The target is 8-oxo-dGTP diphosphatase from Parafannyhessea umbonata, a type of enzyme that breaks down oxidized nucleotides. Its site combines a helical surface, bearing both hydrophobic and charged side chains, with a neighbouring stretch of strand.

Target sequence: MEAQSDRPVMRVVAAVIWRDDRVYAAQRGYGDMKDGWEFPGGKVEKGEAPEQALRREVREELGCELGGVFYLDTVEHDYDGFHLSMDVFACTPAAGEAPRSREHEAERWLTRDELLDMDWLPADRDVVMSLGMSWDEVFTEGRL

Starting minibinder, 93 residues: MSELMKEALEIAQDIIDALEKNPNATPEEIFKELKKIRKKHGNSKLAKWIVQFVRRLVDAFKDEDHLPKILIKFLKNFLKSEWFKDMLEKEAQ

Folding the sequences together gives this model.
Amino acid sequence: MEAQSDRPVMRVVAAVIWRDDRVYAAQRGYGDMKDGWEFPGGKVEKGEAPEQALRREVREELGCELGGVFYLDTVEHDYDGFHLSMDVFACTPAAGEAPRSREHEAERWLTRDELLDMDWLPADRDVVMSLGMSWDEVFTEGRL
Amino acid sequence: MSELMKEALEIAQDIIDALEKNPNATPEEIFKELKKIRKKHGNSKLAKWIVQFVRRLVDAFKDEDHLPKILIKFLKNFLKSEWFKDMLEKEAQ
């Protein structure tokens, strides 16, 4: 859905980190969206390609290097005061790496069925529904 | 039948009808039809999600013969899945 406002656009990336038929999610412990669940990520900086931002954000938040990275989708969402444009990537930890958050309240590896049990942030909920529908096509078709 | 399931079936039927009308449709032709269907259903979250699901199927199977037939099969099977029924129950809350 295209944004219908003069709101500032916030460009972000989100990492759907997949391992062993599960995806990594983290619960926000701070801010206006405290206790909501999200895929790790953050703002794309000026002059930065989206994949560069993704790798930087995962490294900064989770201490984790990524191996394969594949673009999935861009999610558009209108928040009060700004429009979010979020590039979503399916990815894996690099060999020997594992995500470990220092700043989130909780973190989990979720199966497809478990996706429906979490209180996702609004934009992340859109990712969850889309991924749940396409789980086999995204993760089991050998793209990662 | 819940109202959300009825809506999902209407969206799916629009997609199936378009695919049956052009059984040799290319990925590009299918994307064009999906855009029309998405627009027809306005701000529906279900339309956004179902259309995106079908787009991902196109990407996964774009090199296959009989792409529309494959898409119809997967879409029909998905609508019967327990995951989709559970998703609709959560969305209805």

All structures and effects here come from comparing computed models, not from measurement. Each variant is built on the best design so far, called the reference, and its substitutions carry forward only if it improves on that design.

Q: Binder Gln52, in helix 3, hydrogen bonds to target Asp73. How does p.Gln52Tyr look for binding?

A: Unremarkable, with predicted binding about unchanged. Tyrosine rests against target Asp73 and Ser130 and hydrogen bonds to the Leu72 backbone, while binder Arg56 loses a bond to Ser130. The gains and losses may cancel.

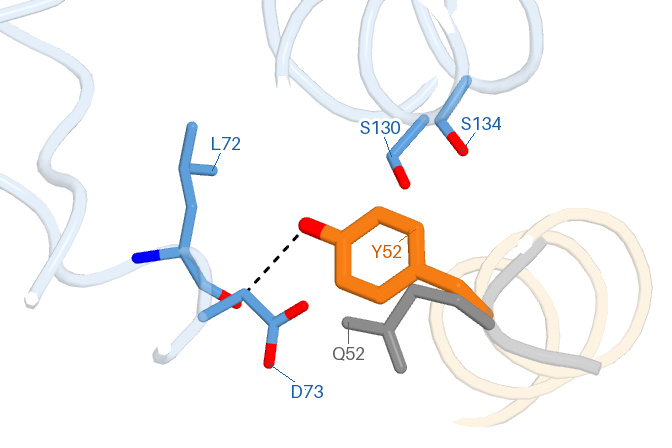
Close-up of p.Gln52Tyr, with the old side chain gray, the new one orange, and target Leu72, Asp73 and Ser130 blue. Dashes in these pictures mark polar contacts in a single prediction; the text follows the consensus of the predictions, so the two can differ.

Q: In binder helix 5, Trp83 hydrogen bonds to the target's Arg112 backbone and packs against Arg112, Leu116, Met129, Gly132 and Met133. Binder Lys90 touches Leu116 and pairs with target Asp117. Is p.Trp83Tyr + p.Lys90Arg predicted to be a stronger or weaker binder than the reference?

A: A weaker one. The model cannot place it reliably on the target. Losing the broad tryptophan ring is a plausible cause, though the substitutions are not separated here.

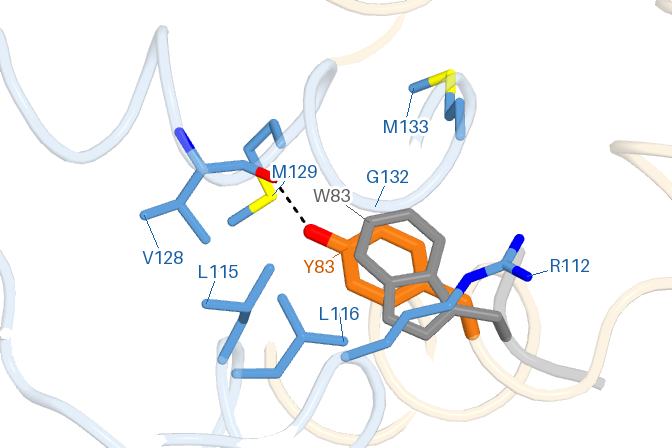
Close-up of p.Trp83Tyr with target Arg112, Leu116, Met129 and Met133.

Q: Binder Asn43, in a loop, makes no lasting target contact, while Phe53 in helix 3 lies against target Met133 and Ser134. Is the predicted effect of p.Asn43Leu + p.Phe53Glu on affinity enhancing, neutral or detrimental?

A: Detrimental. No dependable arrangement of the complex emerges. Putting a charge where an aromatic ring meets methionine seems the likelier problem, but the loop change may contribute.

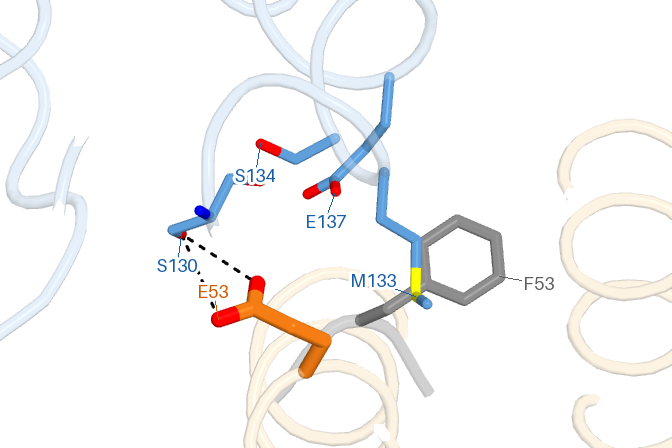
Close-up of p.Phe53Glu with target Met133, Ser134 and Glu137.

Q: Binder Ala60, in helix 3, only grazes target Arg143. Is p.Ala60Met predicted to improve on the reference?

A: No, it is roughly equal. Methionine reaches target Glu137 and Arg143, and its backbone hydrogen bonds to Arg143. There appears to be room here, but little reward for filling it.

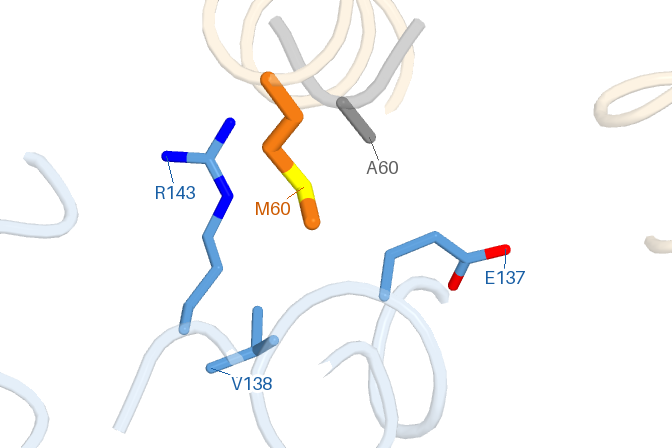
Close-up of p.Ala60Met with target Glu137, Val138 and Arg143.

Q: Binder Arg56, in helix 3, hydrogen bonds to target Ser130 and leans on Ser134. Were the binder to carry p.Arg56Gln, how would it fare?

A: Likely better, and it becomes the reference. Glutamine keeps the Ser134 contact and bonds to the target's Leu72 backbone. Binder Ile50 now meets target Met133, and binder Gln52 settles against Asp73 and Ser130. Removing a long, positive side chain near target Arg143 may let the helix sit better.

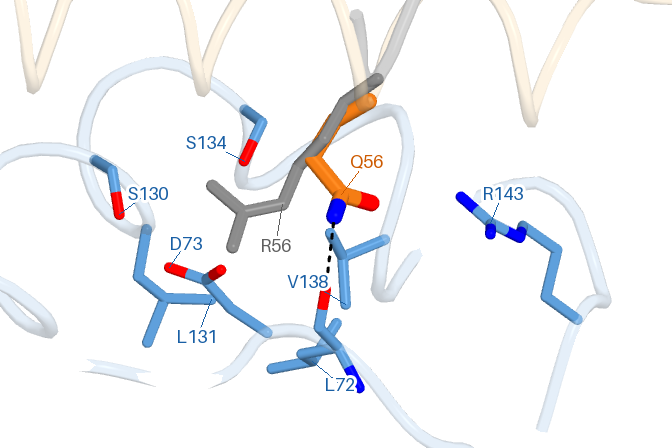
Close-up of p.Arg56Gln with target Leu72, Ser130, Ser134 and Arg143.

Q: Binder Gln56 now bonds to the target's Leu72 backbone and touches Ser134. How does p.Gln56Ile look for binding?

A: Unremarkable, with little change in modelled binding. Isoleucine keeps the Ser134 contact without the hydrogen bond, suggesting that the earlier gain owes more to removing arginine than to that bond.

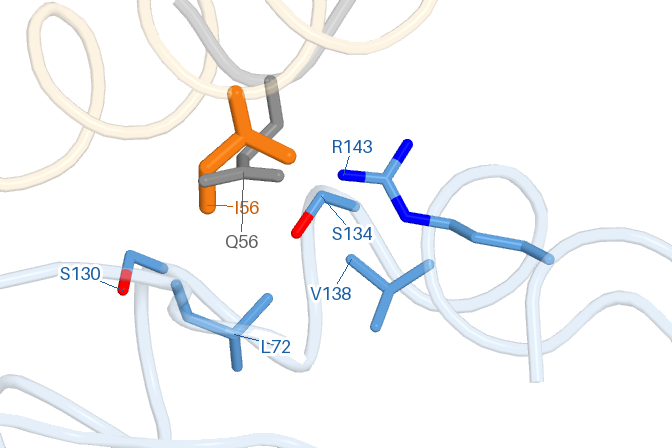
Close-up of p.Gln56Ile with target Leu72, Ser130 and Ser134.

Q: Binder Trp83 bonds to the target's Arg112 backbone and here covers Arg112, Asp113, Leu116, Gly132 and Met133. Which better describes p.Trp83Thr, a stronger binder or a weaker one?

A: A far weaker one, by prediction, with no trustworthy placement on the target. Threonine is probably much too small to span the patch that tryptophan covers.

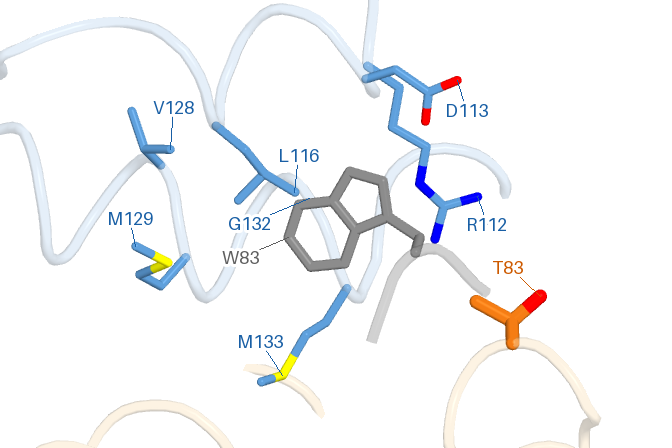
Close-up of p.Trp83Thr, laid onto the earlier design's pose, with target Arg112, Leu116 and Met133.

Q: Binder Gln52 rests against target Asp73 and Ser130. Is p.Gln52Arg enhancing, neutral or detrimental for predicted affinity?

A: Detrimental. Arginine forms a salt bridge with Asp73 and still touches Ser130, but binder Trp49 and Ile50 lose target Met133, and binder Gln56 trades its Leu72 bond for one to Ser134. The charge pair may come at the expense of hydrophobic packing.

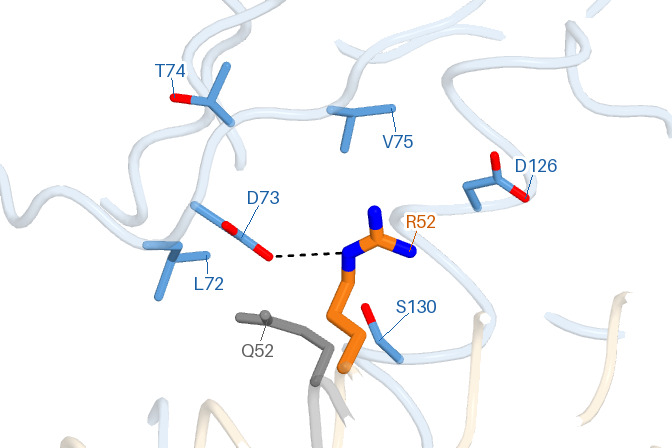
Close-up of p.Gln52Arg with target Asp73, Asp126 and Ser130.

Q: Binder Gln56 contacts target Leu72 and Ser134, and binder Phe84, in helix 5, touches target Met133. Is p.Gln56Ile + p.Phe84Tyr predicted to be an improvement?

A: No, it is roughly equal. Isoleucine lies against target Ser130 and Ser134, while tyrosine holds no consistent contact. New interactions elsewhere, including a salt bridge from binder Arg55 to target Asp73, may offset reduced packing on Met133.

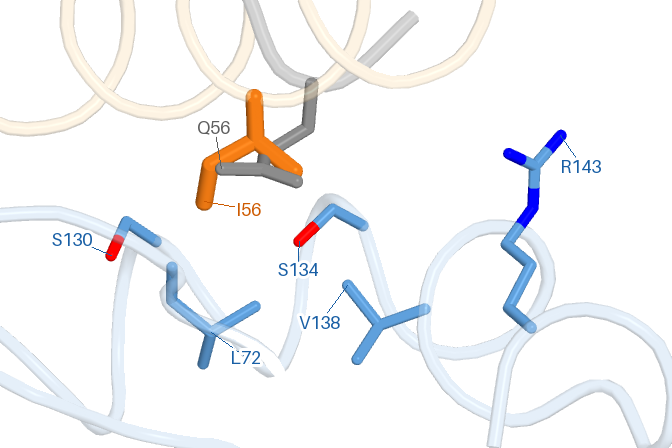
Close-up of p.Gln56Ile with target Leu72, Ser130 and Ser134.

Q: Binder Phe74, in helix 4, brushes target Glu137, and binder Asp86, in helix 5, scarcely reaches target Leu116. How would a binder carrying p.Phe74Leu + p.Asp86Lys fare?

A: Likely better than the reference, so both substitutions are kept. Leucine still only brushes Glu137, while lysine lies against Leu116. A positive charge may also suit nearby target Asp113 and Asp117, although neither substitution can be credited alone.

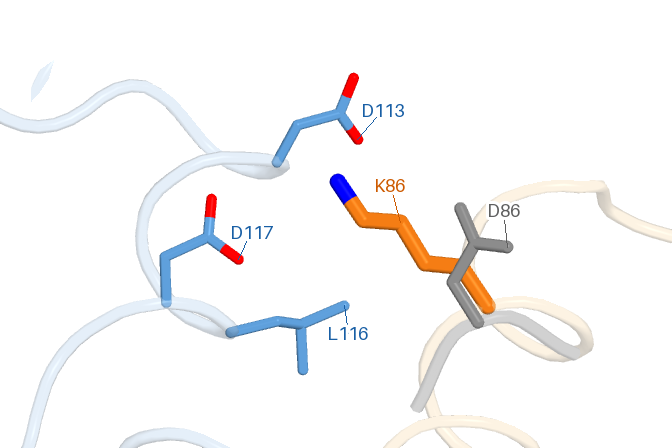
Close-up of p.Asp86Lys with target Asp113, Leu116 and Asp117.

Q: Binder Ala60 now sits against target Arg143. How does p.Ala60Glu look for binding?

A: Poor; predicted binding deteriorates. Glutamate forms a salt bridge with Arg143, but that may not repay the cost of stripping water from an acid and placing it near target Glu137.

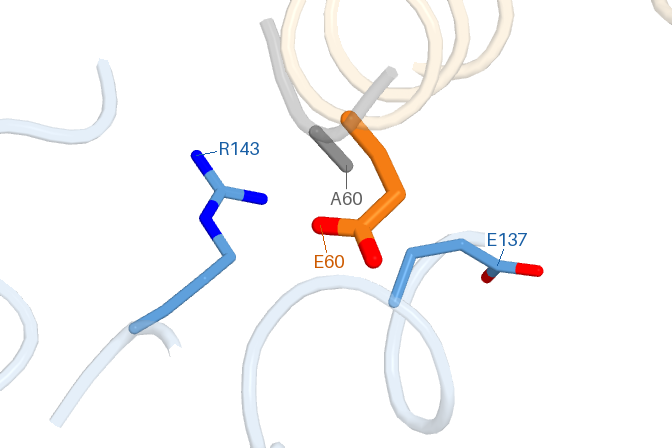
Close-up of p.Ala60Glu with target Glu137 and Arg143.

Q: Binder Leu57, in helix 3, presses against target Glu137. Is p.Leu57His expected to make a stronger binder or a weaker one?

A: A weaker one. Histidine touches target Ser134 as well as Glu137, but binder Phe53 and Gln56 lose Ser134, and binder Ile50 loses Met133. The polar ring seems to displace its neighbours.

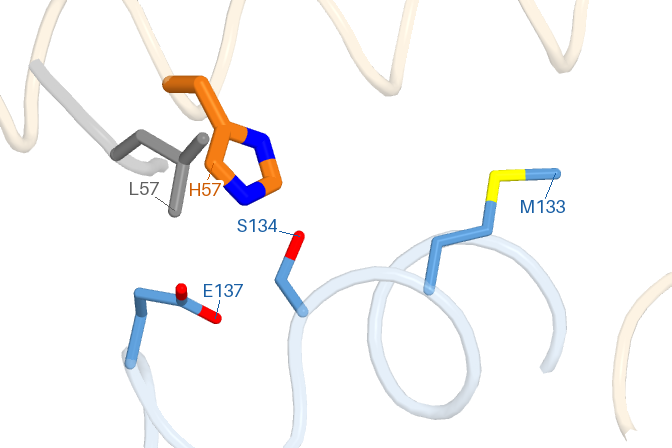
Close-up of p.Leu57His with target Met133, Ser134 and Glu137.

Q: With binder Leu57 still against target Glu137, is the computed effect of p.Leu57Tyr on affinity enhancing, neutral or detrimental?

A: Strongly detrimental. Tyrosine also reaches Ser134 and Glu137, while binder Trp49 and Ile50 lose target Met133, and binder Gln52 loses its packing on Ser130. Together with histidine, this suggests that a rigid ring here disturbs the seating of helix 3.

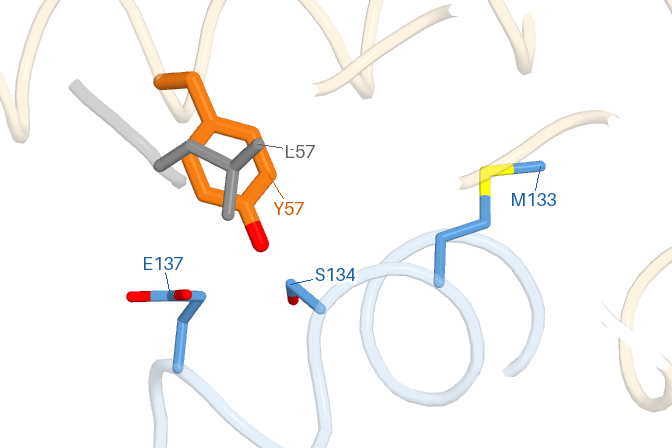
Close-up of p.Leu57Tyr with target Met133, Ser134 and Glu137.

Q: Binder Asp59, in helix 3, makes only glancing contact with target Arg143. Is p.Asp59Arg predicted to improve on the reference?

A: Yes, by a large margin, and it becomes the reference. Arginine reaches the target strand, lying against Tyr71, hydrogen bonding to the Leu72 backbone and forming a salt bridge with Asp73. Binder Lys48 also gains a bond to the target's Glu76 backbone, and binder Gln52 bonds to the Asp126 backbone and Ser130. Length and positive charge probably both suit this acidic strand.

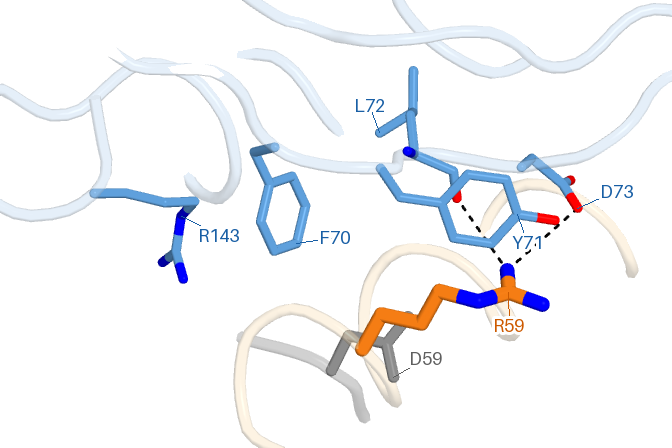
Close-up of p.Asp59Arg with target Tyr71, Leu72 and Asp73.

Q: The backbone of binder Ala60 now hydrogen bonds to target Arg143. Were the binder to carry p.Ala60Asp, how would it fare?

A: Likely far worse than the reference. Aspartate pairs with Arg143, but binder Gln52 loses its new hydrogen bonds, and binder Trp49 replaces Ile50 against target Met133. Since methionine is tolerated here and both acids do poorly, charge is a likelier problem than size.

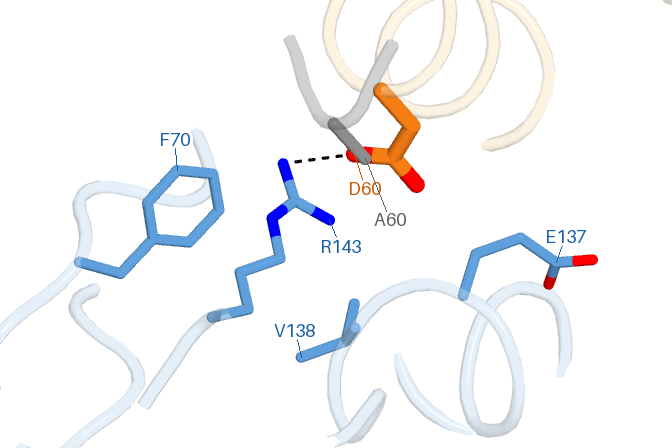
Close-up of p.Ala60Asp with target Phe70, Glu137 and Arg143.

Q: Binder Glu91, in helix 5, forms a salt bridge with target Arg125. How does p.Glu91Val look for binding?

A: Unremarkable, with predicted binding much the same. Valine just skims target Arg125 and Met129, while binder Lys86 moves from Leu116 to pair with target Asp113. The lost bridge may be worth little, or the new one may compensate.

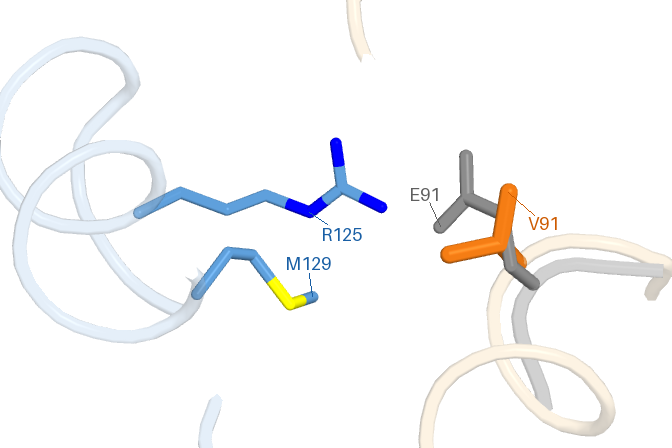
Close-up of p.Glu91Val with target Arg125 and Met129.

Q: Binder Phe78, in helix 4, rests on target Met133. Is p.Phe78Met predicted to bind more strongly or more weakly?

A: More strongly, and it becomes the reference. Methionine keeps the Met133 contact, and binder Lys86 again trades target Leu116 for Asp113. A flexible side chain may fit more comfortably, but the contacts do not clearly explain the gain.

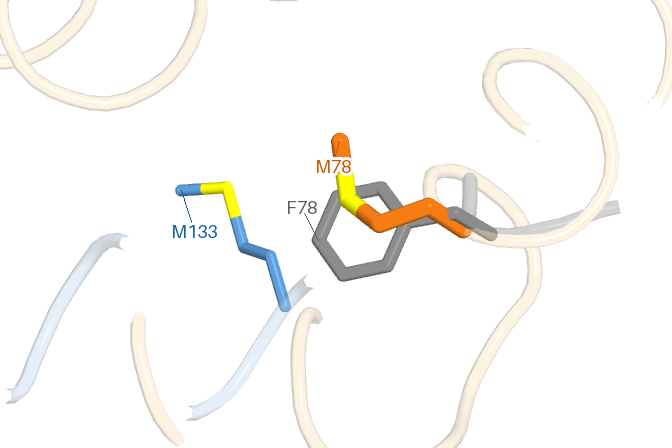
Close-up of p.Phe78Met with target Met133.

Q: Binder Lys39, in helix 2, has no persistent contact with the target. Is p.Lys39Asn enhancing, neutral or detrimental for predicted affinity?

A: Neutral. Asparagine makes no lasting contact either, as expected for a position outside the interface.

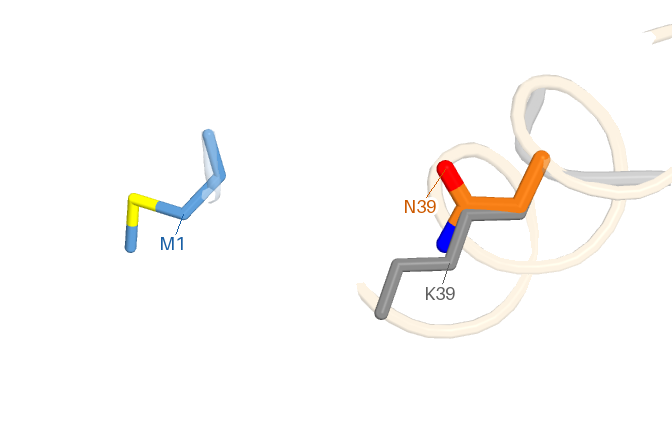
Close-up of p.Lys39Asn with target Met1.

The best design carries p.Arg56Gln + p.Asp59Arg + p.Phe74Leu + p.Phe78Met + p.Asp86Lys. It ranks far above the start, and its interface is predicted with confidence.

Final sequence: MSELMKEALEIAQDIIDALEKNPNATPEEIFKELKKIRKKHGNSKLAKWIVQFVRQLVRAFKDEDHLPKILIKLLKNMLKSEWFKKMLEKEAQ

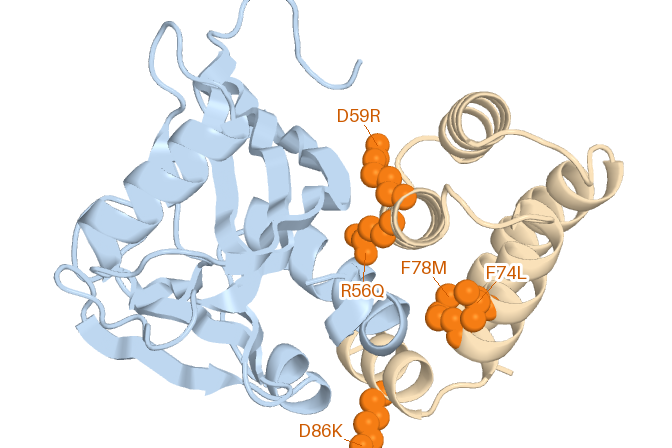
The whole final complex, with the target pale blue, the binder pale orange, and side chains that differ from the start as orange spheres.

Against this target, the predictions favor hydrophobic cover for its Leu116, Met129 and Met133. Binder Trp83 spans that patch and bonds to the target backbone, supported by binder Trp49, Ile50, Phe53, Met78, Phe84 and Met87. Tryptophan is preferred at 83 and flexible methionine at 78, while the case for phenylalanine at 53 rests on a paired substitution.

Around that patch, the models favor long, positive side chains facing the target's acids. The clearest case is binder Arg59, which engages the target strand from Tyr71 to Asp73. Binder Lys48, Arg55, Lys86 and Lys90 pair with target Asp126, Asp73, Asp113 and Asp117 respectively, though their separate contributions are untested. In helix 3, the predictions also favor uncharged residues at 52 and 56, leucine at 57, and alanine or methionine at 60.

They disfavor shrinking binder position 83, arginine at 52 or 56, rings at 57 and acids at 60. Several of these add a salt bridge or extra packing and still rank lower, so a new contact is best judged alongside what happens to the rest of the interface.